# Antibody edits against the strand face of a DUF4307 protein

The antibody Fv covered a surface made mostly of β-strands on a DUF4307 domain-containing protein from Dermacoccaceae. This face offered small nonpolar patches, exposed backbone groups, hydroxyls and charges of both signs.

Target sequence: MPLPRPAPGQAKWWVIGTVGVALGVALATWWGISASQGVTWNDAGHSIVDDRSVQVRFDVTADTDKGVTCSIKALAVDHSTVGSKQVAYPPSKYPSTRYVATIATTERATTATVDSCEYTP

Starting binder: VH: EVQLVESGGGLVQPGGSLRLSCAASGFTFSDAFYHWVRQSPGKGLEWVARIYTGNSSTRYADSVKGRFTISADTSKNTAYLQMNSLRAEDTAIYYCSRDDDDTPYGLAYWGQGTLVTVSS VL: DIQMTQSPILLSASVGDRVTITCRASQDTDGEVAWYQQRTNGSPRLLIYSNDRLNSGVPSRFSGSRSGTDFTLTISSLQPEDIADYYCQQADVNSVTFGAGTKVEIK

In silico complex, binder last:
């Protein structure tokens, strides 16, 4: 037998269910498109070089045909920013790439982190 | 085109001094690591020293501590290796090298090298 | 400091052979390994960084891998232009350490 027709008086449930599924699909599609177009990054640690420099290690997941530009910063023990820089990277042939960047600081840093990464225009 | 050019090698007697230069072009000089790596004739690579030009932070191999000094002049885009109290075992080709931000801990750029001979 | 023990010292192989060079680090660290090629009378050239990533312009027949403290450079099909000395290297913020080198030749 083909799919049953809705019973009289039940058409509203078919409409509600169809709209709900369509909204769920649209939301999932929008979420998937947004995630696939964005750059993501994760901190992978830091190393104190000396009293006036620190290295940050981080992973960037991005399209392999686009360059990325990342803003990084160094923090003192009181969480104040003691150094920052912006680094541009050419397109990587790897979907996820580990970078290491060094920041000169005005005073001793205790940590370094990535503020953001975005595709280079 | 990026380029590193070493100069200042030559023949020197034991106990003597020599200053090597590494002129950088096509790079942003002021925020990078510069290294000296040497290679004795017929032998492998030996790291000597490095400087971070962001704050002049230096590190040295144990074999040269107290005798060699690495420095940089950002107005000339040039790194230097001052070698004092030279010994026969310091005879080598000295390479200048620079890392790249997108090849972490890899020495991506190398000069042609300059020969230092320490001999009576 | 970390020592890098590289083997073999000398490797003779035929064109088209798969060639493997190994480095062992003296300590298990977070450090990553780079590989260099140096042809006769040439400067070293970075081949592999971060254990297994090819540097720009390096042929795809080169590959790297890691297993614990053992690091491997592989040439999948040896070519005549691959005659050279090969070095592994590990670094941290304080120092750089090279392996003793492997000479690769065509028999």
């Amino acid at each position: 037998m083909p799919l049953p027709r809705p019973a009289p008086g039940q058409a509203k449930w078919w409409v509600i269910g169809t709209v709900g599924v369509a909204l769920g699909v649209a939301l999932a599609t929008w979420w998937g498109i947004s995630a696939s177009q964005g750059v993501t990054w994760n901190d992978a640690g830091h190393s104190i070089v000396d009293d006036r420099s620190v290295q940050v290690r981080f992973d960037v997941t991005a399209d392999t045909d686009k360059g990325v530009t990342c803003s990084i910063k160094a923090l003192a023990v009181d969480h104040s920013t003691v150094g920052s820089k912006q680094v541009a990277y050419p397109p990587s042939k790897y979907p996820s790439t580990r970078y290491v960047a060094t920041i000169a600081t005005t005073e001793r840093a205790t940590t370094a982190t990535v503020d953001s990464c975005e595709y280079t225009p | 085109e990026v380029q590193l050019v070493e100069s200042g090698g030559g023949l020197v007697q034991p106990g003597g001094s020599l200053r090597l230069s590494c002129a950088a072009s096509g790079f942003t000089f002021s925020d990078a690591f510069y290294h000296w790596v040497r290679q004795s004739p017929g032998k492998g690579l030996e790291w000597v020293a490095r400087i971070y030009t962001g704050n002049s932070s230096t590190r040295y191999a144990d074999s040269v501590k107290g005798r060699f000094t690495i420095s940089a002049d950002t107005s000339k885009n040039t790194a230097y290796l001052q070698m004092n109290s030279l010994r026969a075992e310091d005879t080598a080709i000295y390479y200048c090298s620079r890392d790249d931000d997108d090849t972490p801990y890899g020495l991506a750029y190398w000069g042609q090298g300059t020969l230092v001979t320490v001999s009576s | 400091d970390i020592q890098m023990t590289q083997s073999p010292i000398l490797l003779s192989a035929s064109v088209g052979d798969r060639v493997t060079i190994t480095c062992r680090a003296s300590q298990d660290t977070d450090g990553e390994v780079a590989w260099y090629q140096q042809r006769t009378n040439g400067s070293p050239r970075l081949l592999i960084y971060s254990n297994d990533r090819l540097n720009s312009g390096v042929p795809s027949r080169f590959s790297g891998s890691r297993s614990g403290t053992d690091f491997t450079l592989t040439i999948s099909s040896l070519q005549p232009e691959d005659i050279a000395d090969y070095y592994c290297q590990q670094a941290d913020v304080n120092s750089v350490t090279f392996g003793a080198g492997t000479k690769v030749e065509i028999k």

All structures and binding outcomes here were computed, and none was measured. Binder residues carry H: for the heavy chain or L: for the light chain, while target residues have no prefix. Numbering is sequential along each chain.

In the starting model, CDR-H2 lay against V49, D50, S53 and T102, and CDR-H3 reached Q55, Y99 and V100. CDR-L2 met Y94 and S96. Each mutant was made from, and compared with, the best design up to that point, called the working design.

## H:R50→T and L:E32→H

With H:R50→T and L:E32→H, predicted binding went down sharply. H:R50 had only grazed V49, as L:E32 had R98. The mutant could not be placed reliably on the target, so its contacts were unknown. Either lost charge may have mattered, and the starting design was kept.

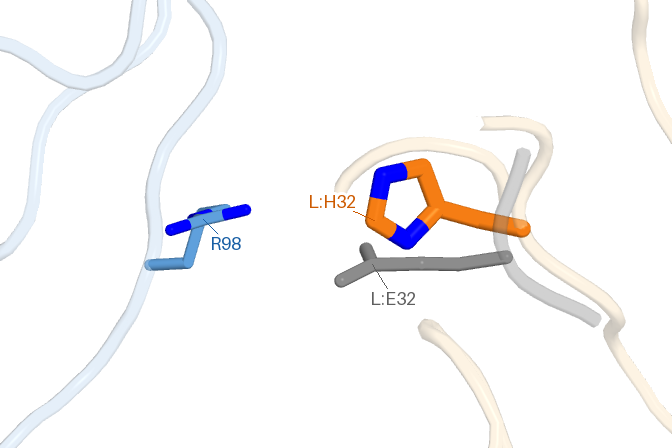
L:E32→H near R98, overlaid on the earlier pose, with the old side chain gray, the new one orange and the target blue. Only one of the repeated predictions is pictured each time, with dashes for its possible hydrogen bonds; some don't hold up in repeat predictions, and the text doesn't count them.

## H:Y105→W

H:Y105→W in the binder was predicted to weaken binding greatly. The CDR-H3 tyrosine had hydrogen-bonded to Q55 and rested against Q55 and V100. Tryptophan gave no dependable pose and was dropped. Its larger ring or lack of a hydroxyl may have been responsible.

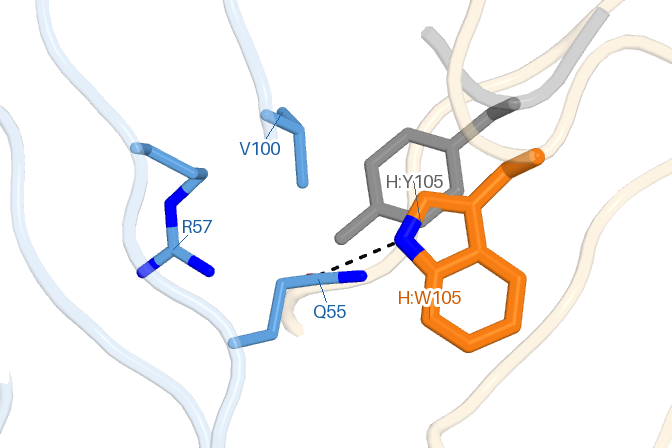
H:Y105→W beside Q55, R57 and V100.

## H:D99→Q and L:A91→G

Once H:D99→Q and L:A91→G were made, binding was expected to increase. Neither original residue had held a steady target contact. H:Q99 now brushed Q55 and V100, while L:G91 stayed clear. Elsewhere, H:D101 gained a backbone-to-backbone hydrogen bond with V100, H:P104 met R98, and H:F33 moved from T102 to V49, although H:Y52 lost its contacts with S53 and the T102 backbone.

Removing a charge or a methyl group may have let the loops settle differently. The pair entered the working design, with neither edit tested alone.

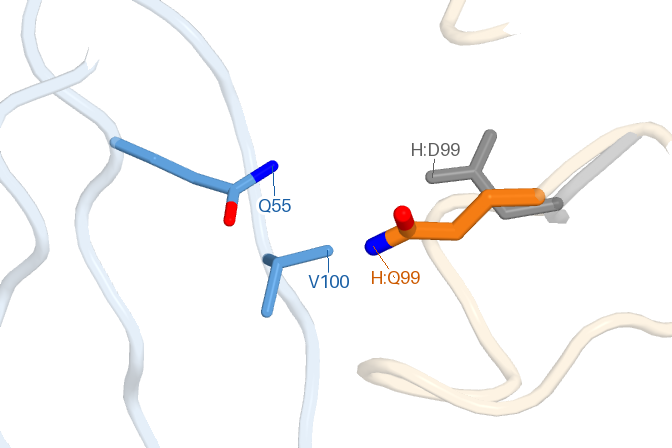
H:D99→Q near Q55 and V100, with the old binder overlaid on the new pose.

## H:N55→Y and H:Y105→V

H:N55→Y with H:Y105→V appeared to impair predicted binding. H:N55 had hydrogen-bonded to D50 and S53, whereas tyrosine only leaned on D50 and R52. H:Y105 had by now formed hydrogen bonds to S47, Q55 and R57, but the short valine made no steady contact. CDR-H3 also lost packing against Y99. The missing polar bonds probably contributed, and neither edit was kept.

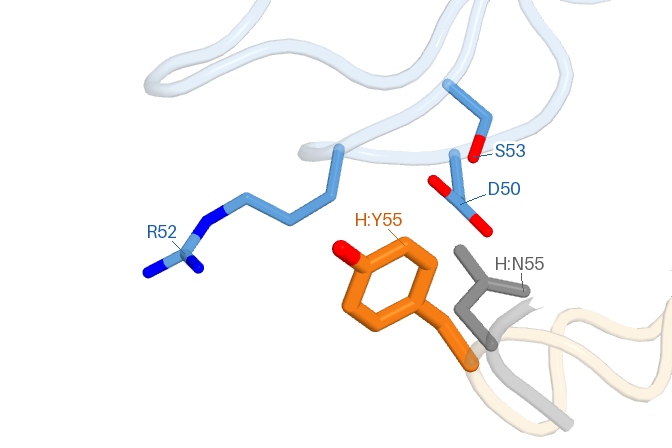
H:N55→Y beside D50, R52 and S53.

## H:F33→Y and H:D100→S

With H:F33→Y and H:D100→S, predicted binding stayed about level. The ring at H:33 left V49 to pack against and hydrogen-bond with T102, and H:S100 lost the aspartate's faint contact with V100. H:Y52 regained its bond to the T102 backbone, but the bonds from H:N55 to D50 and H:D101 to V100 disappeared. Gains and losses seemingly balanced, and the working design stood.

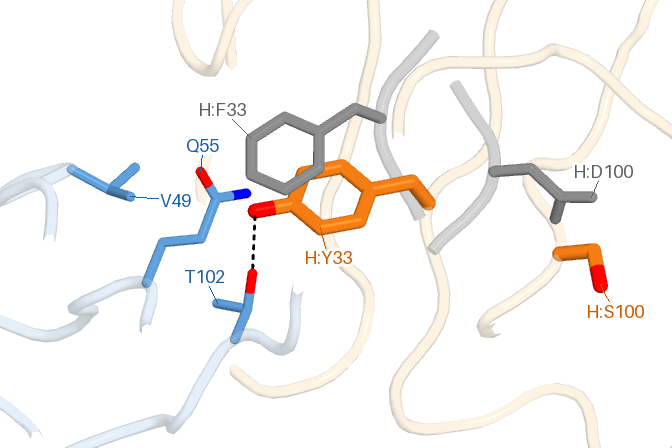
H:F33→Y and H:D100→S with V49, Q55 and T102.

## L:L54→V

L:L54→V left modelled binding essentially as it was. Both residues hydrogen-bonded to Y94 through their own backbone, which probably explains why a shorter side chain mattered little. Leucine was retained.

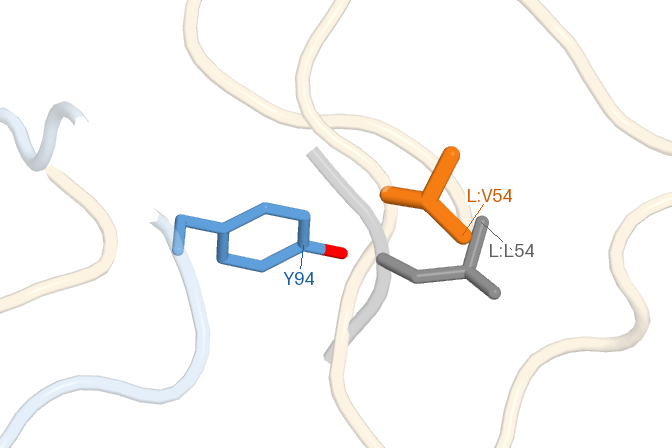
L:L54→V beside Y94.

## H:S57→F and H:Q99→L

After H:S57→F and H:Q99→L, binding was expected to fall far below that of the working design. H:S57 had sat against D50 and hydrogen-bonded to it, while H:Q99 had lightly touched Q55 and V100. No trustworthy pose emerged. Phenylalanine cannot replace a hydroxyl's bond to a carboxylate, though the leucine may also have hurt. Both edits were discarded.

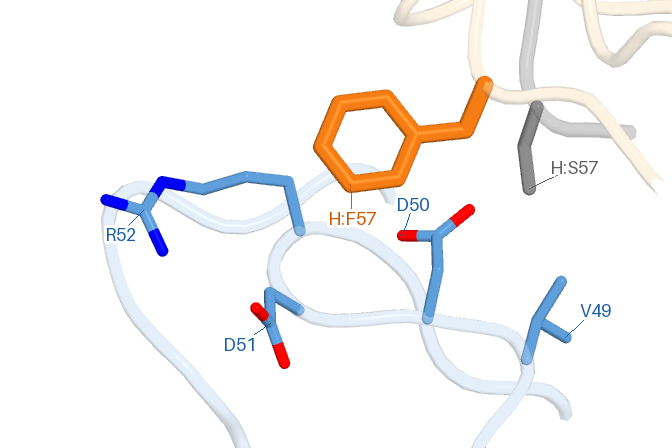
H:S57→F near V49, D50, D51 and R52.

## H:R59→K and L:R53→I

H:R59→K with L:R53→I appeared to impair computed binding severely. Both arginines had hydrogen-bonded to target backbone, H:R59 at V49 and L:R53 at S96. The mutant's placement was too uncertain to show new contacts. Lysine lacks arginine's reach and isoleucine has no side-chain donor, so either could have broken a bond. The arginines stayed.

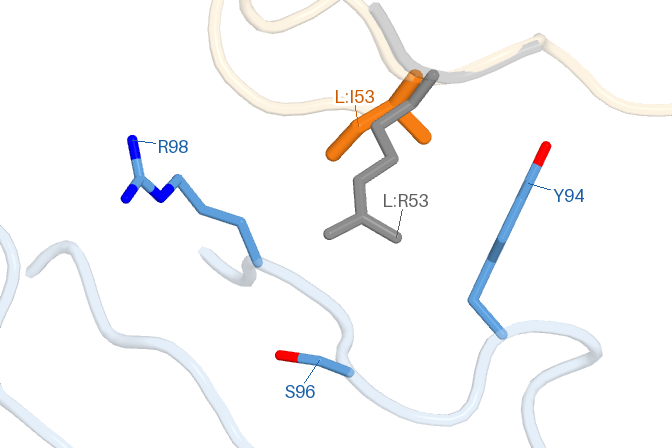
L:R53→I near Y94, S96 and R98, overlaid on the earlier pose.

## L:N94→L

With L:N94→L, predicted binding went down. The CDR-L3 asparagine had hydrogen-bonded to the I48 backbone, and leucine found no lasting contact. Heavy-chain contacts also rearranged, with H:F33 moving from V49 to T102 and H:N55 losing its bond to D50. The amide probably helped position the binder along this strand, and it was retained.

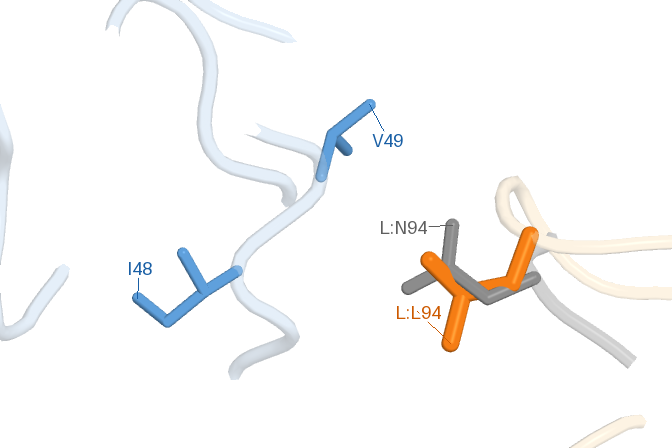
L:N94→L beside I48 and V49.

## L:E32→D

L:E32→D in CDR-L1 was predicted to strengthen binding. Both acids packed against R98 and formed a salt bridge with it. Elsewhere, H:D101 lost its backbone bond to V100 and H:D102 its packing against Y99, so the contacts did not explain the gain. A shorter acid might hold the same bridge while giving up less flexibility. The edit joined the working design.

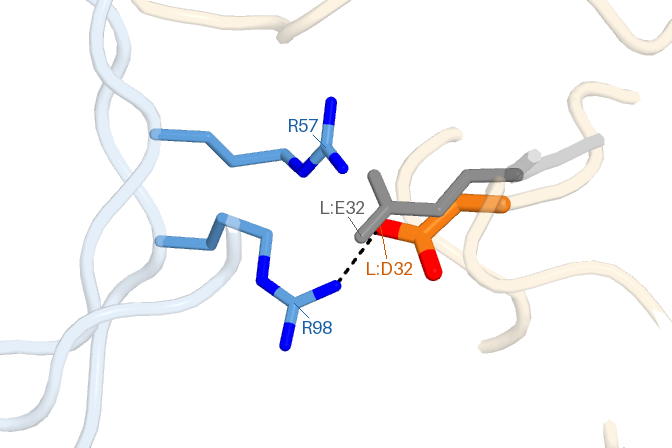
L:E32→D with R57 and R98.

## H:T103→P and L:N51→D

Once H:T103→P and L:N51→D were added, binding was expected to increase. Neither position contacted the target steadily, before or after. However, H:D101 gained a salt bridge with K85, packing against A101 and a hydrogen bond to the T102 backbone, while H:P104 let go of V100 and H:Y105 of R57.

Proline may have stiffened CDR-H3 in a useful shape, and the new acid may have complemented nearby R98. Their effects were not separated, and both were carried forward.

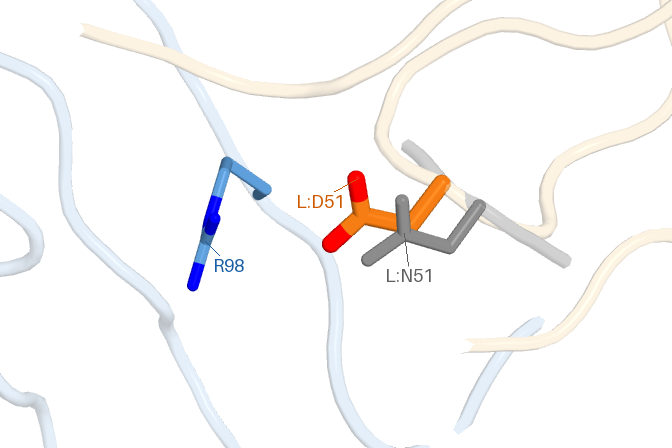
L:N51→D near R98.

## H:S57→W and L:D30→E

H:S57→W with L:D30→E appeared to impair predicted binding greatly. Tryptophan still lay against D50 but lost serine's hydrogen bond. L:D30 had bonded to R57 through its own backbone, whereas glutamate only skimmed H46, S47 and R57. L:D32 also lost packing against R98, and L:R53 against Y94. An aromatic at H:57 again looked unsuitable, though again a second edit clouded the cause. Neither was kept.

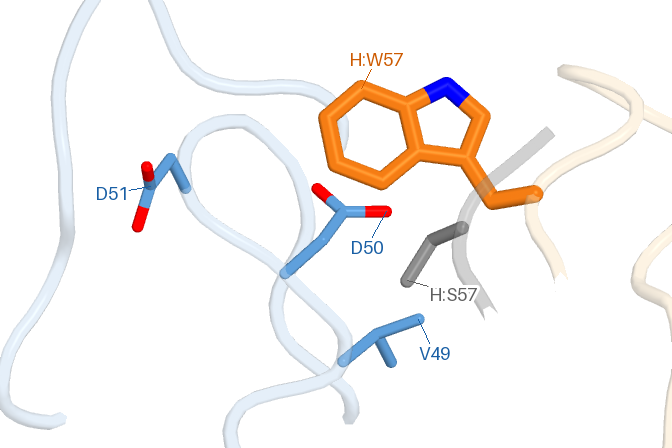
H:S57→W beside V49, D50 and D51.

## H:R59→H and L:D51→E

With H:R59→H and L:D51→E, modelled binding went down. Histidine lost arginine's hydrogen bond to the V49 backbone, probably for lack of reach. L:E51 just reached R98, where aspartate had made no steady contact. The working design was unchanged.

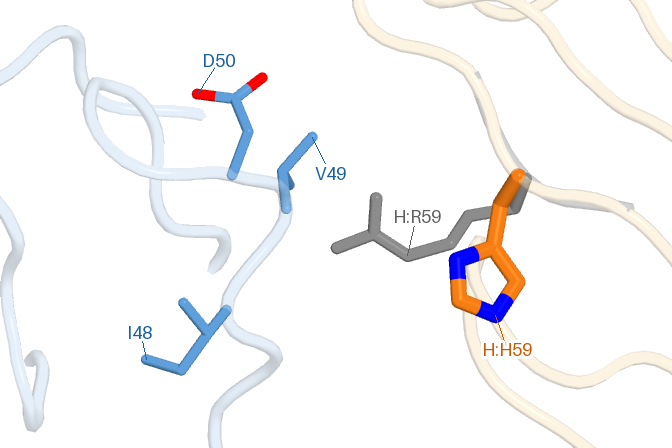
H:R59→H near I48, V49 and D50.

## H:Y52→A and H:D101→M

H:Y52→A and H:D101→M were predicted to weaken binding by a wide margin. H:Y52 had covered V49 and T102, but alanine merely grazed D50. H:D101 had paired with K85, packed along V100 to T102 and hydrogen-bonded to T102, while methionine made only a bond from its backbone to T102.

The pose shifted. H:D102 took over contacts with K85 and T102, but H:N55 lost its bond to S53 and H:S57 its bond to D50. Recruiting the neighbouring acid may have pulled CDR-H2 out of place, and the pair was dropped.

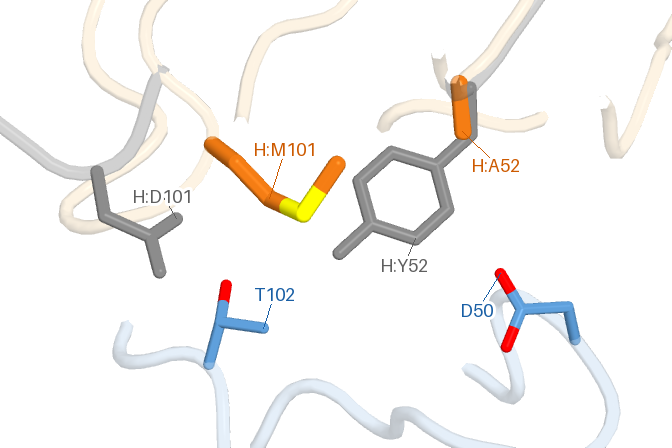
H:D101→M and H:Y52→A with D50 and T102, the old binder overlaid on the new pose.

## H:Y52→F and H:D101→E

After H:Y52→F and H:D101→E, binding was expected to decrease steeply. Phenylalanine kept T102 but lost V49. Glutamate kept the hydrogen bonds to T102 but lost the K85 salt bridge and V100 packing. Preserving a ring and a charge was not enough, which suggested that exact geometry mattered at one or both positions. Neither edit was adopted.

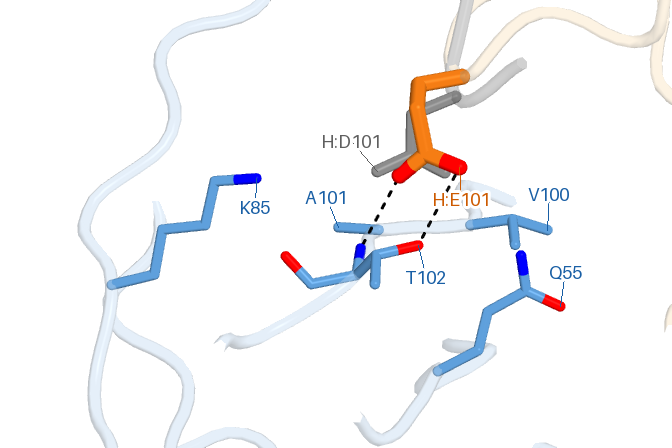
H:D101→E among Q55, K85, V100, A101 and T102.

## H:F33→L and L:V93→F

H:F33→L with L:V93→F appeared to impair computed binding heavily. Leucine gave up the ring's packing against V49 and scarcely reached T102. L:F93 pressed against both, where valine had only brushed V49 and Q55. CDR-H2 gained hydrogen bonds elsewhere, but H:Y52 left V49, H:N55 lost its bond to D50, and H:S57 its packing there. The new ring may have displaced these contacts. Both edits were set aside.

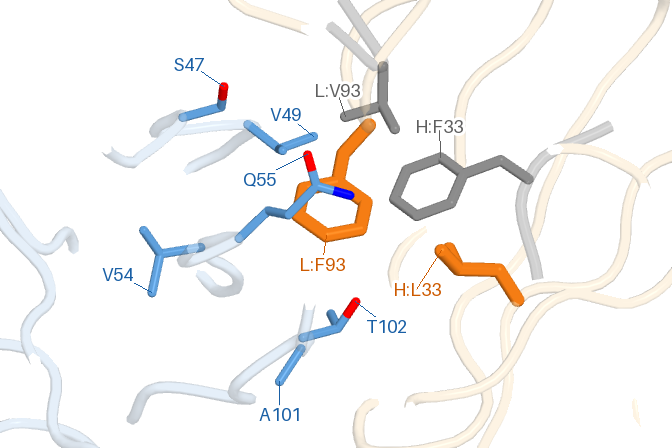
L:V93→F and H:F33→L with S47, V49, V54, Q55, A101 and T102.

## L:V96→I

With L:V96→I, predicted binding stayed roughly where it was. Neither residue made a steady target contact, so the extra carbon probably had little to act on. Valine was retained.

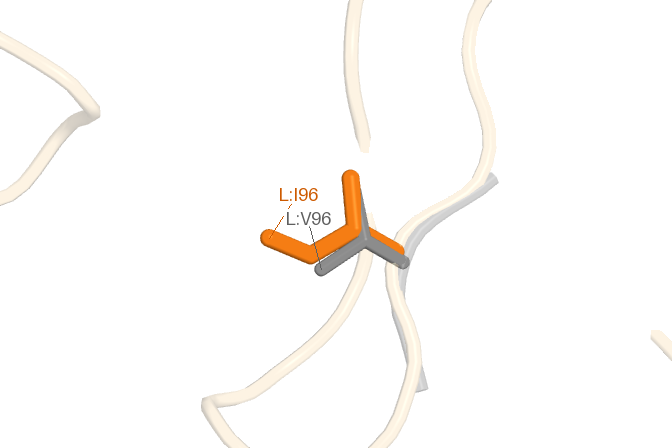
L:V96→I, with no target residue close enough to be drawn.

## The design with H:D99→Q, H:T103→P, L:E32→D, L:N51→D and L:A91→G

Best design overall: VH: EVQLVESGGGLVQPGGSLRLSCAASGFTFSDAFYHWVRQSPGKGLEWVARIYTGNSSTRYADSVKGRFTISADTSKNTAYLQMNSLRAEDTAIYYCSRQDDDPPYGLAYWGQGTLVTVSS VL: DIQMTQSPILLSASVGDRVTITCRASQDTDGDVAWYQQRTNGSPRLLIYSDDRLNSGVPSRFSGSRSGTDFTLTISSLQPEDIADYYCQQGDVNSVTFGAGTKVEIK

This design was predicted to bind far better than the start, and its interface was modelled with confidence. Among the edited residues, only L:D32 held a firm target contact, so the paired edits probably acted through loop shape or longer-range charge effects.

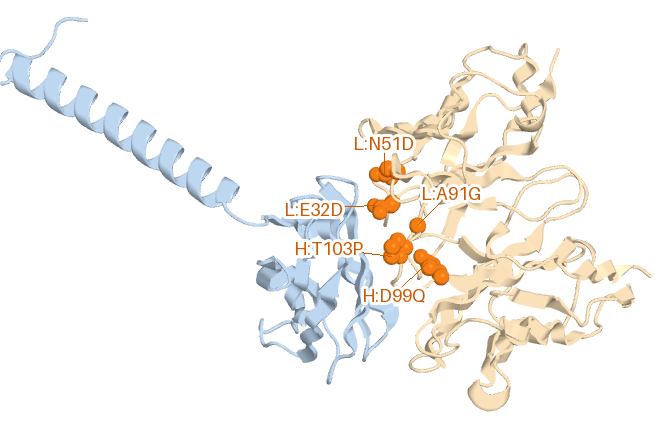
The final complex, with the target pale blue, the binder pale orange and side chains changed from the start as orange spheres.

## What this target wants from a binder

The predictions favored polar partners along S47 to S53. H:N55 bonded to D50 and S53, the small H:S57 to D50, and L:D92 to S47. H:R50 and H:R59 reached the V49 backbone, and L:N94 the I48 backbone.

They also favored short acids opposite the target's bases, with H:D101 at K85 and L:D32 at R98. Aromatics supplied packing, with H:F33 at V49, H:Y52 across V49 and T102, and H:Y105 at Y99 and V100. L:R53 held Y94 and S96, and the backbone of L:D30 held R57.

Single edits argued against tryptophan at H:105 and leucine at L:94. Paired edits argued, less decisively, against aromatics at H:55 or H:57, shorter residues at H:59, replacing H:Y52 and H:D101 even conservatively, and moving the ring from H:33 to L:93. Overall, the predictions favored preserving the hydrogen bonds and aromatic contacts while tuning acid length and the loop residues beside them.